# Designing a binder against the Arg75 face of the ferric uptake regulator

Arg75 is the most distinctive residue on this face of the bacterial ferric uptake regulation protein, Fur, an iron-sensing repressor of transcription. It is a long, positively charged side chain on a helix that also presents Tyr71, Leu74, Leu78 and Glu79. Next to that helix lie Leu85 and Tyr95 on strands, and loops carrying Val88, Asn91, Leu132 and Glu133. A binder here has to satisfy charge and cover greasy surface at once.

Target sequence: MRAKTKLRKKPDKLWSLDEISQFLSQQGIRPSFHRLKVFEYLINERTHPTADEIYEVLKKEIPAISRATVYNNLRLFLEKQIVQLLNVEKNEARYDATLSWHGHFKCLGCGQVYDVGIESLKLSWLDNYQVLEKHLDLKGLCPSCRERNKFKEQEGLNG

The starting binder was a 91-residue helical miniprotein, and the model could not place it on the target with any confidence.

Starting design: QEVDEEFFKEVQRFFKRVKGISDDDFVAEVEKLIQAAIDEAKDKDEALADVNMIAIYAFLYGKKNPSLRKRINAAADRASDKLEEADEDEQ

The two are predicted to dock like this:
Amino acid sequence: MRAKTKLRKKPDKLWSLDEISQFLSQQGIRPSFHRLKVFEYLINERTHPTADEIYEVLKKEIPAISRATVYNNLRLFLEKQIVQLLNVEKNEARYDATLSWHGHFKCLGCGQVYDVGIESLKLSWLDNYQVLEKHLDLKGLCPSCRERNKFKEQEGLNG
Amino acid sequence: QEVDEEFFKEVQRFFKRVKGISDDDFVAEVEKLIQAAIDEAKDKDEALADVNMIAIYAFLYGKKNPSLRKRINAAADRASDKLEEADEDEQ
């Protein structure tokens, strides 16, 4: 797999609140304004935010929103499996909208998490198994951090 | 901020410590943690945020059994409902 230099990729199409409302209803979720706004942020921005990051962004637009509201909606979305927690982040909960299965790459140099496209995956020996979760988690160095390491090696600094 | 860094660290350490116990005992420990968070919260908003966060973190840092997730969410829902009822009774 070849890591790209870009920041977190935004979707090609932004979802409207009407589209989100219809999607949530199809999942058995009664749409409400705050619920729509929390999901809208996740599906359109794709920044892998923490609950606090979602709250801080939404509070600027919706001053009355509470942390309880954000956490409650995230818990509902996790239960309905339309949002997932990133496995690559063990020390803090980061959330991702789950419309299509994809992987994640964490840079150990800068800490950024990138989406990774999965073009194909062949699995064997799973006949009659029920798969409940799938994750592709990669760790390494992003292009920027790799360039920084090359600079250190060229200077001869080894500690 | 209603959920502070120290409370988050305590919740994380708790679930790592109890991760290997039975599902029934795990649910009981989650319920105890929920009640402790409610008792220590300064207001209803902090209590509700803590209840939801505990349920999420029990899954993230504790046991990842899907059927257990349903039981934990049910415990969180019951606690949240009681908090909402208490507020209505004050009127």

Nothing here was tested at the bench: the structures and the effects on binding all come from computation. Each round changed the incumbent, the best design so far.

## 1. Leucine 60 to histidine

Position 60 lies on the binder's third helix. With no trustworthy pose for the starting design, the contacts of the original leucine cannot be described. The substitution was predicted to improve binding, and histidine 60 entered the incumbent. In the new model His60 sat against the target's Leu85 and Val88. Histidine can cover apolar side chains while keeping some polarity, which may suit the edge of this patch.

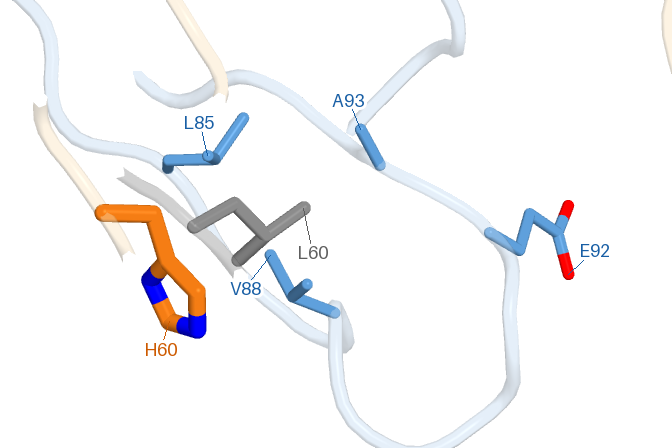
Close-up of leucine 60 to histidine, old side chain gray and new one orange, with the target's Leu85, Val88, Glu92 and Ala93 in blue. Only one of the repeated predictions is pictured each time, with dashes for its possible hydrogen bonds; the discussion ignores those that don't recur across predictions.

## 2. Asparagine 52 to glutamine, histidine 60 to isoleucine, aspartate 77 to glutamate

In the incumbent, the binder's Asn52 lay against the target's Tyr71, Asn72 and Arg75 and hydrogen-bonded to Arg75. His60 covered Leu85 and Val88, and Asp77, on the fourth helix, formed a salt bridge with Arg75. Together the three substitutions ranked far lower, and the incumbent stayed. The model lost its confident placement, so there are no new contacts to read. Isoleucine 60 restored a purely aliphatic side chain like the original leucine, which may have contributed, but the three effects cannot be separated.

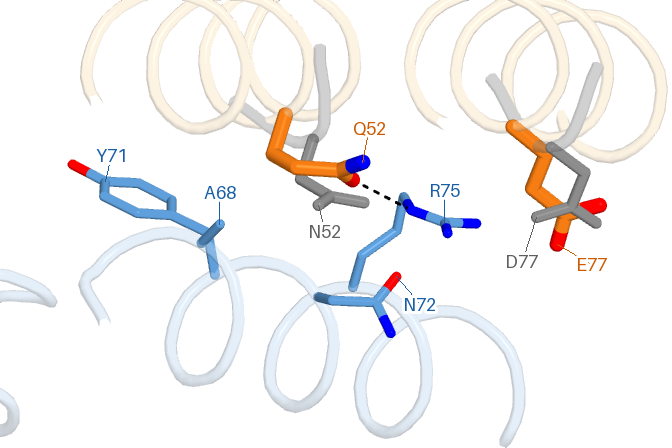
Close-up of asparagine 52 to glutamine and aspartate 77 to glutamate, with the target's Ala68, Tyr71, Asn72 and Arg75.

## 3. Alanine 55 to aspartate

Ala55, in the middle of the third helix, rested against the target's Arg75. An acid beside an arginine looks sensible on paper. The substitution was computed to be strongly unfavorable and was not kept. No reliable pose came back, so the contacts offer no explanation. One possibility is that the spot is too tight for anything larger than alanine.

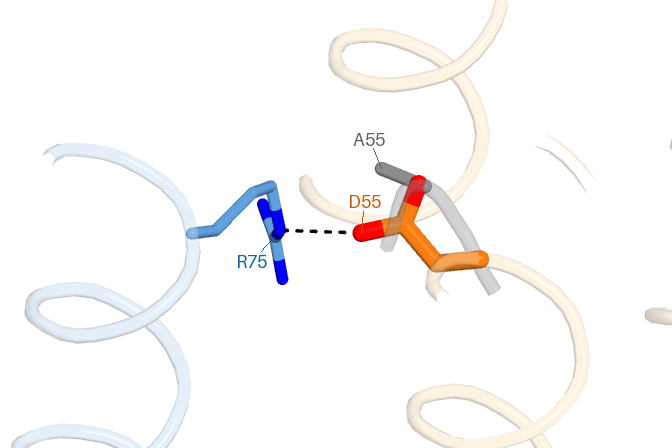
Close-up of alanine 55 to aspartate, with the target's Arg75.

## 4. Methionine 53 to arginine

The binder's Met53 packed against the target's Tyr71. Replacing it with arginine was predicted to boost binding by a large margin, and Arg53 joined the incumbent. It leaned on the same tyrosine, while the binder's Arg69 newly contacted the target's Glu79. A positive charge next to an aromatic ring is often favorable, a plausible reason here, though so short a list of changes hardly accounts for the size of the gain.

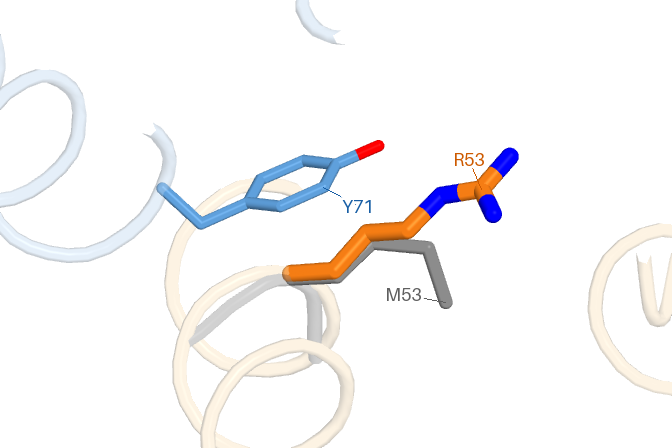
Close-up of methionine 53 to arginine, with the target's Tyr71.

## 5. Glutamate 2 to glutamine, isoleucine 56 to tryptophan, arginine 69 to tyrosine

Glu2 had no lasting contact with the target. Ile56 was buried among the target's Leu74, Arg75, Leu78 and Tyr95, and Arg69 lay against Glu79. This set was predicted to diminish binding severely, so the incumbent was unchanged. The confident pose vanished as well. Tryptophan is much bulkier than isoleucine and may not have fitted that pocket, but the round does not isolate it from the loss of Arg69.

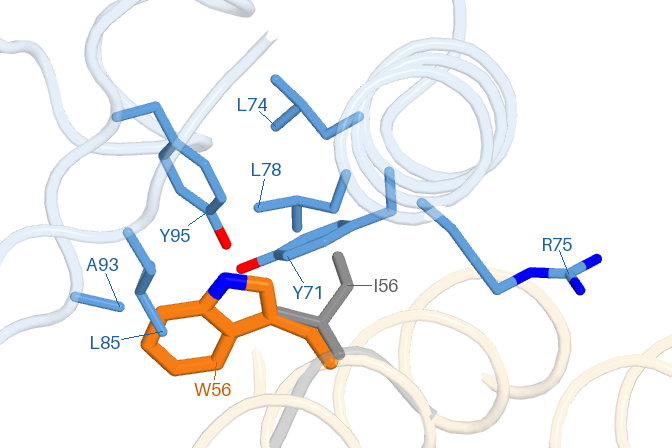
Close-up of isoleucine 56 to tryptophan, the variant laid onto the earlier design's pose, with the target's Tyr71, Leu74, Arg75, Leu78, Leu85, Ala93 and Tyr95.

## 6. Glutamine 12 to isoleucine, asparagine 52 to alanine, lysine 64 to histidine

Gln12, on the first helix, only grazed the target's Lys90 and Asn91. Asn52 packed on Tyr71, Asn72 and Arg75, with hydrogen bonds to the last two. Lys64, in a loop, made no steady contact. The combination ranked higher, and all three substitutions were carried forward. Ile12 now met the target's Val88 and Asn91, and His64 reached Leu132 and Glu133. Ala52 kept Tyr71 and Asn72 but gave up its hydrogen bonds. Elsewhere, the binder's Tyr57 gained Ala93, while Leu48 lost Ala68 and Arg69 lost Glu79. The added contacts at 12 and 64 may have outweighed the losses, though no single substitution can claim the gain.

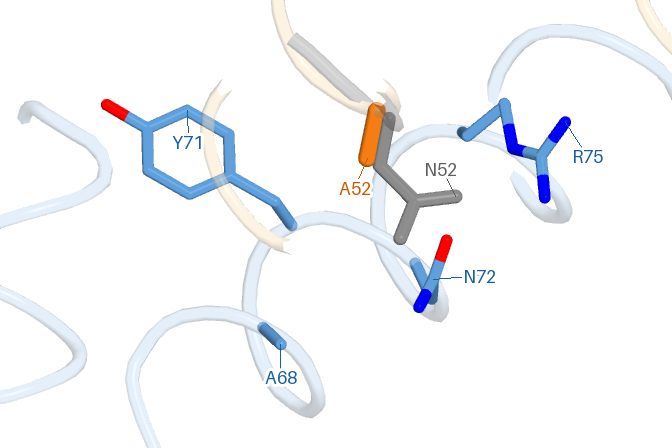
Close-up of asparagine 52 to alanine, with the target's Ala68, Tyr71, Asn72 and Arg75.

## 7. Lysine 70 to glutamate

Lys70, on the fourth helix, had no steady contact with the target. Reversing its charge left the predicted ranking essentially level, and the incumbent kept its lysine. Glu70 touched nothing steadily either, which fits the flat result. Further away, the binder's Glu5 gained hydrogen bonds to the target's Asn91 through both backbone and side chain, while Ile56 lost Tyr95.

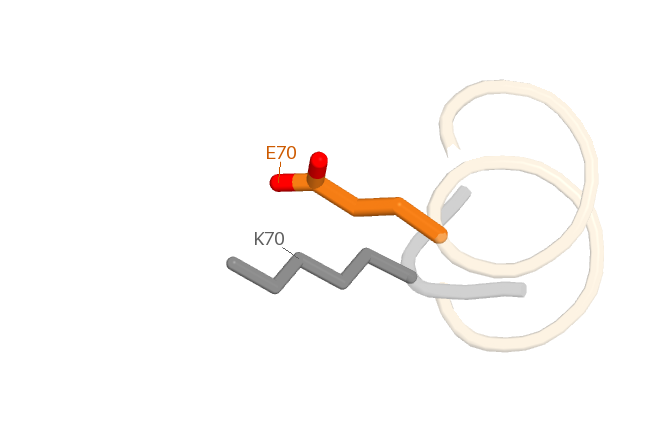
Close-up of lysine 70 to glutamate, with no target residue near enough to be drawn.

## 8. Glutamate 46 to aspartate, leucine 48 to alanine, alanine 55 to valine

All three positions are on the third helix. Glu46 had no steady partner, Leu48 brushed the target's Ala68, and Ala55 brushed Arg75. The trio was computed to be highly unfavorable and was dropped. Yet Asp46 formed a salt bridge with the target's Arg67, and Val55 packed more fully on Arg75. Against that, the binder's Ala49 lost Ala68 and Ala52 lost Asn72. Valine's extra bulk at 55 may have disturbed its neighbors, but the other two substitutions could also have mattered.

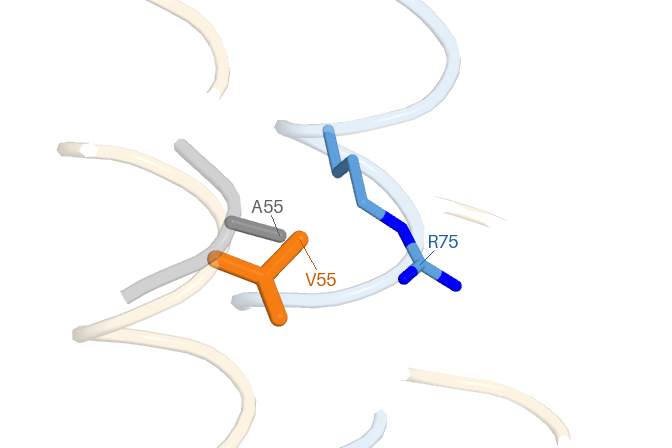
Close-up of alanine 55 to valine, with the target's Arg75.

## 9. Alanine 49 to glutamate

The binder's Ala49 packed on the target's Arg67 and Ala68. Glutamate there was predicted to impair binding badly, and alanine stayed in the incumbent. The model nonetheless showed Glu49 touching Arg67, Ala68 and also Tyr71, with the binder's Phe59 gaining Leu78. An acid near Arg67 should be welcome, so the contacts do not explain this result.

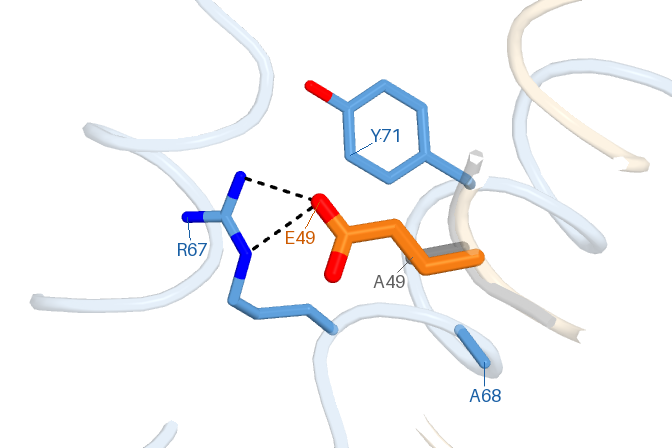
Close-up of alanine 49 to glutamate, with the target's Arg67, Ala68 and Tyr71.

## 10. Alanine 49 to glutamate, phenylalanine 59 to isoleucine, asparagine 73 to serine

The same glutamate came back with two companions. Phe59 had packed on the target's Arg75 and Glu79, and Asn73, on the fourth helix, had hydrogen-bonded to both. As a set, the substitutions were computed to be favorable, and they became part of the incumbent. Glu49 made the same three contacts as before. Ile59 shifted to Leu78 and Glu79, and Ser73 kept both hydrogen bonds while packing on Glu79. The binder's Arg69 now packed on Glu79 and Gln81, and its side chain hydrogen-bonded to the backbone of Glu79. The smaller side chains at 59 and 73 may have made room for this. Glutamate 49 had fared badly alone, so its companions seem to matter, though which one is unresolved.

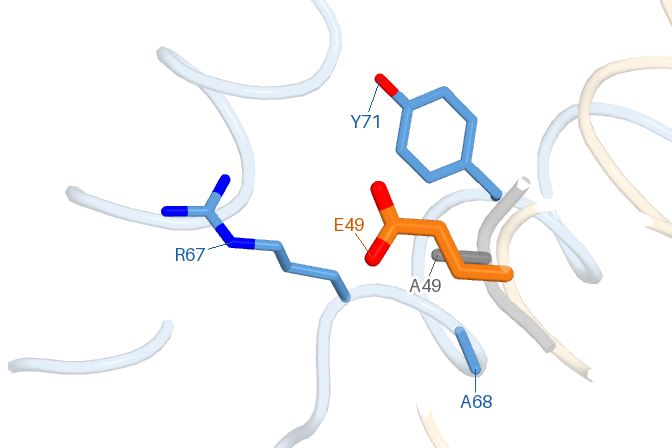
Close-up of alanine 49 to glutamate in the triple substitution, with the target's Arg67, Ala68 and Tyr71.

## 11. Lysine 9 to glutamine, aspartate 45 to glutamate, lysine 70 to glutamate

These were peripheral positions: Lys9 skimmed the target's Asn91, Asp45 skimmed Ala68, and Lys70 skimmed Glu79. Predicted binding was practically unchanged, and the incumbent stood. Gln9 packed more firmly on Asn91, and Glu45 made light contact with Ser66 and Ala68. Glu70 placed a negative charge near the target's Glu79, a mild repulsion that may have cancelled any gain.

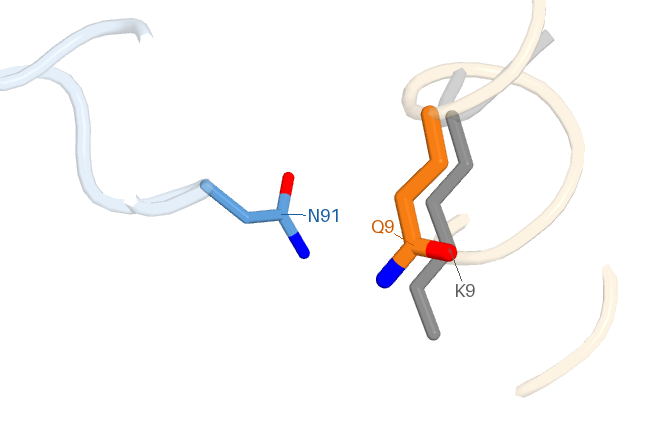
Close-up of lysine 9 to glutamine, with the target's Asn91.

## 12. Serine 73 to asparagine

This substitution restored the earlier residue at 73. Ser73 had hydrogen-bonded to the target's Arg75 and Glu79 and packed on Glu79. The asparagine version ranked lower, and serine was retained. Asn73 bonded to Arg75 through both backbone and side chain and packed on Arg75 and Glu79, but its hydrogen bond to Glu79 was gone. That loss is a reasonable suspect. The binder's Lys63 also gained a backbone hydrogen bond to Gln81, evidently not enough to compensate.

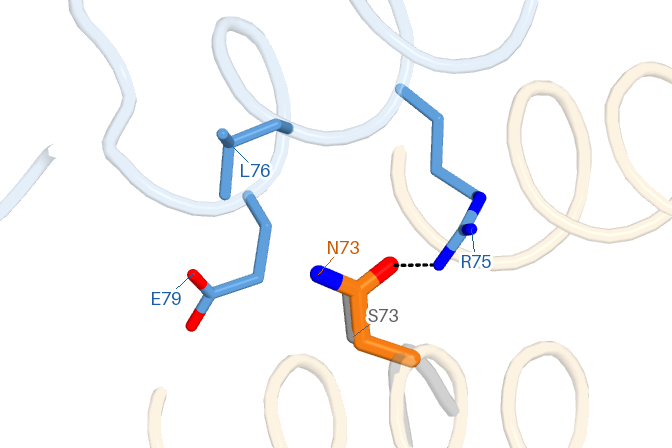
Close-up of serine 73 to asparagine, with the target's Arg75, Leu76 and Glu79.

## 13. Tyrosine 61 to arginine, lysine 70 to arginine, alanine 76 to isoleucine

Tyr61 packed on the target's Val88, Lys70 lightly touched Glu79, and Ala76 rested on Arg75. The combination was predicted to diminish binding greatly, leaving the incumbent in place. Arg61 and Arg70 found no steady partner, while Ile76 stayed on Arg75. The binder's Tyr57 and His60 also let go of Val88, and Ala52 lost Asn72, despite new contacts from Ile56 to Leu74 and Tyr95 and from Ile59 to Arg75. Exchanging an aromatic ring for a charge beside a valine probably hurt, but the round does not prove it.

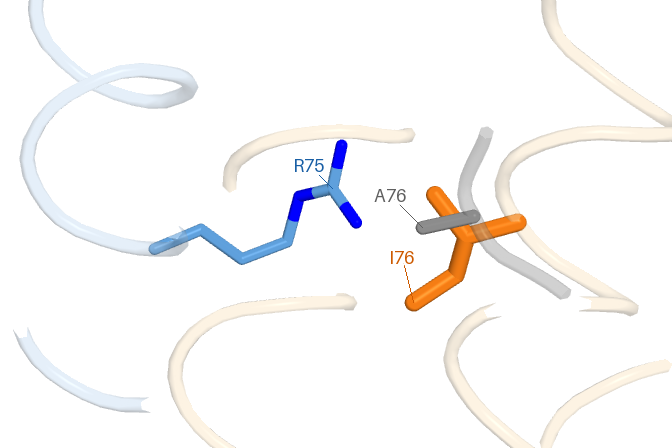
Close-up of alanine 76 to isoleucine, with the target's Arg75.

## 14. Glutamate 49 to tryptophan, isoleucine 56 to valine, serine 73 to aspartate

Glu49 touched the target's Arg67, Ala68 and Tyr71. Ile56 filled the space between Tyr71, Arg75, Leu78 and Leu85, and Ser73 bonded to Arg75 and Glu79. The set ranked far lower and was set aside. With the confident pose lost, the cause is open. An acid at 73 could have been repelled by the target's Glu79, but either of the others may be responsible.

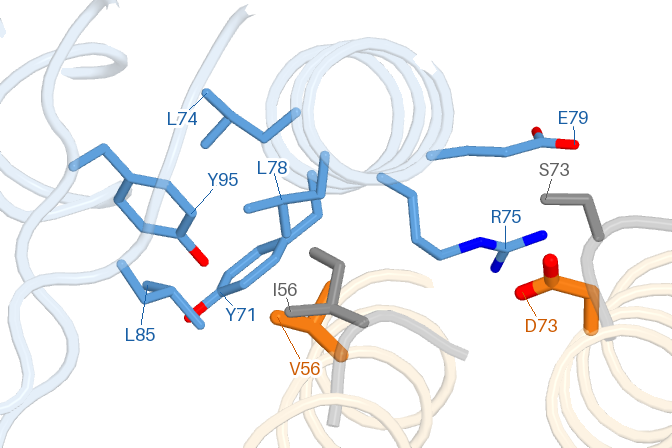
Close-up of isoleucine 56 to valine and serine 73 to aspartate, with the target's Tyr71, Leu74, Arg75, Leu78, Glu79, Leu85 and Tyr95.

## 15. Lysine 70 to glutamate

This charge reversal was now tried alone in the newer background, where Lys70 just reached the target's Glu79. It was computed to be neutral, and lysine remained. Glu70 touched Glu79 just as lightly, and the binder's Ile56 gained Tyr95. So slight a contact probably gives the charge at 70 little influence.

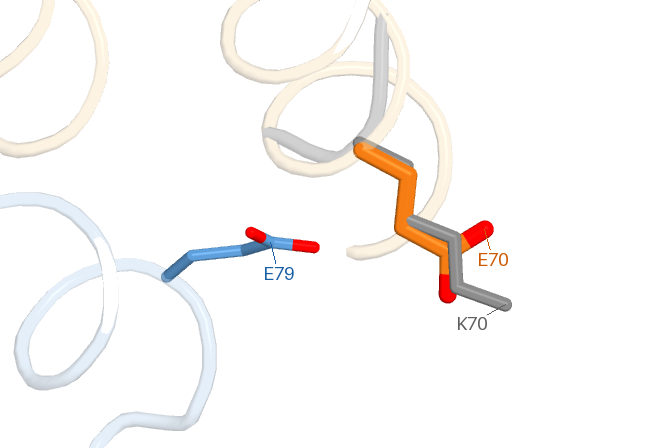
Close-up of lysine 70 to glutamate in the later background, with the target's Glu79.

## 16. Alanine 55 to aspartate

This substitution, too, was repeated in the newer background, where Ala55 still packed on the target's Arg75. It was again predicted to impair binding severely, and alanine was kept. This time the pose was readable: Asp55 did form a salt bridge with Arg75, and the binder's Arg53 hydrogen-bonded to Tyr71. However, Ile56 lost Tyr71, Tyr57 lost Val88 and Ile59 lost Leu78. The lost apolar packing may have cost more than the new charge pair returned.

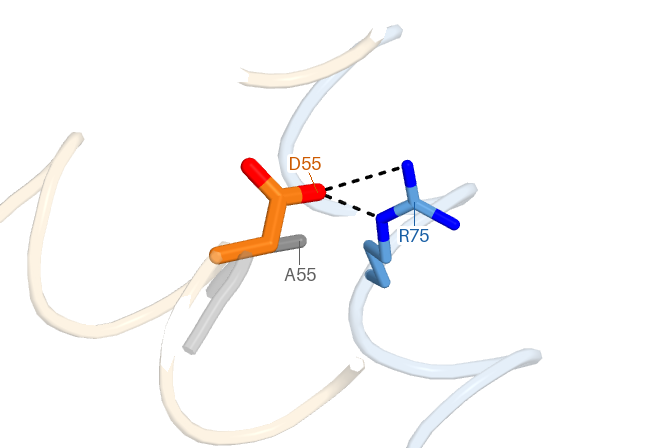
Close-up of alanine 55 to aspartate in the later background, with the target's Arg75.

## The best design

The overall best was the design from round 10, predicted to bind far better than the starting one and placed with confidence.

Final design: QEVDEEFFKEVIRFFKRVKGISDDDFVAEVEKLIQAAIDEAKDKDEALEDVARIAIYAIHYGKHNPSLRKRISAAADRASDKLEEADEDEQ

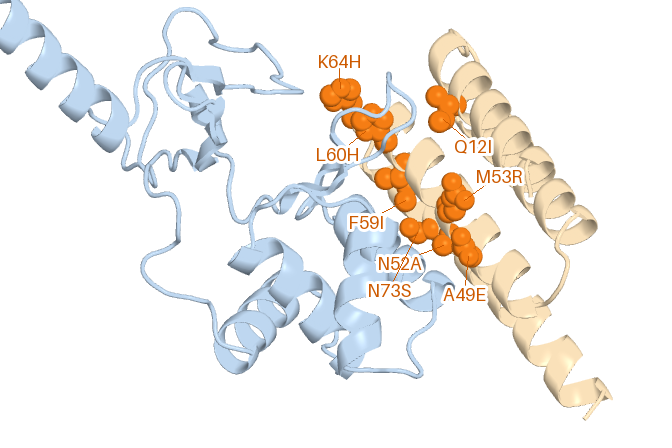
The whole final complex, target pale blue and binder pale orange, with side chains that differ from the start as orange spheres.

## What this target wants from a binder

The predictions favor a third helix that lays small and apolar side chains along the target's Tyr71–Glu79 helix. Position 55 should stay alanine: aspartate failed there twice by itself, even with a salt bridge to Arg75, and valine failed in company. Isoleucine 56 is best left alone, since tryptophan and valine each appeared only in losing sets. Arginine suits position 53, against Tyr71, and histidine suits 60, against Leu85 and Val88. An aromatic residue at 61 also looks worth keeping beside Val88.

Around Arg75 and Glu79, the fourth helix wants compact polar groups. Serine 73 outranked asparagine in a direct comparison, and Asp77 supplies the salt bridge to Arg75, though its replacement was never tested alone. Arg69 complements Glu79. At the far edge, His64 and Lys63 engage Glu133, but histidine 64 arrived alongside isoleucine 12 and alanine 52, so its own share is unknown.

Glutamate 49 is favored only together with isoleucine 59 and serine 73. The charge at position 70 scarcely matters. Above all, the predictions warn against adding bulk or charge in the packed center merely to gain one attractive contact.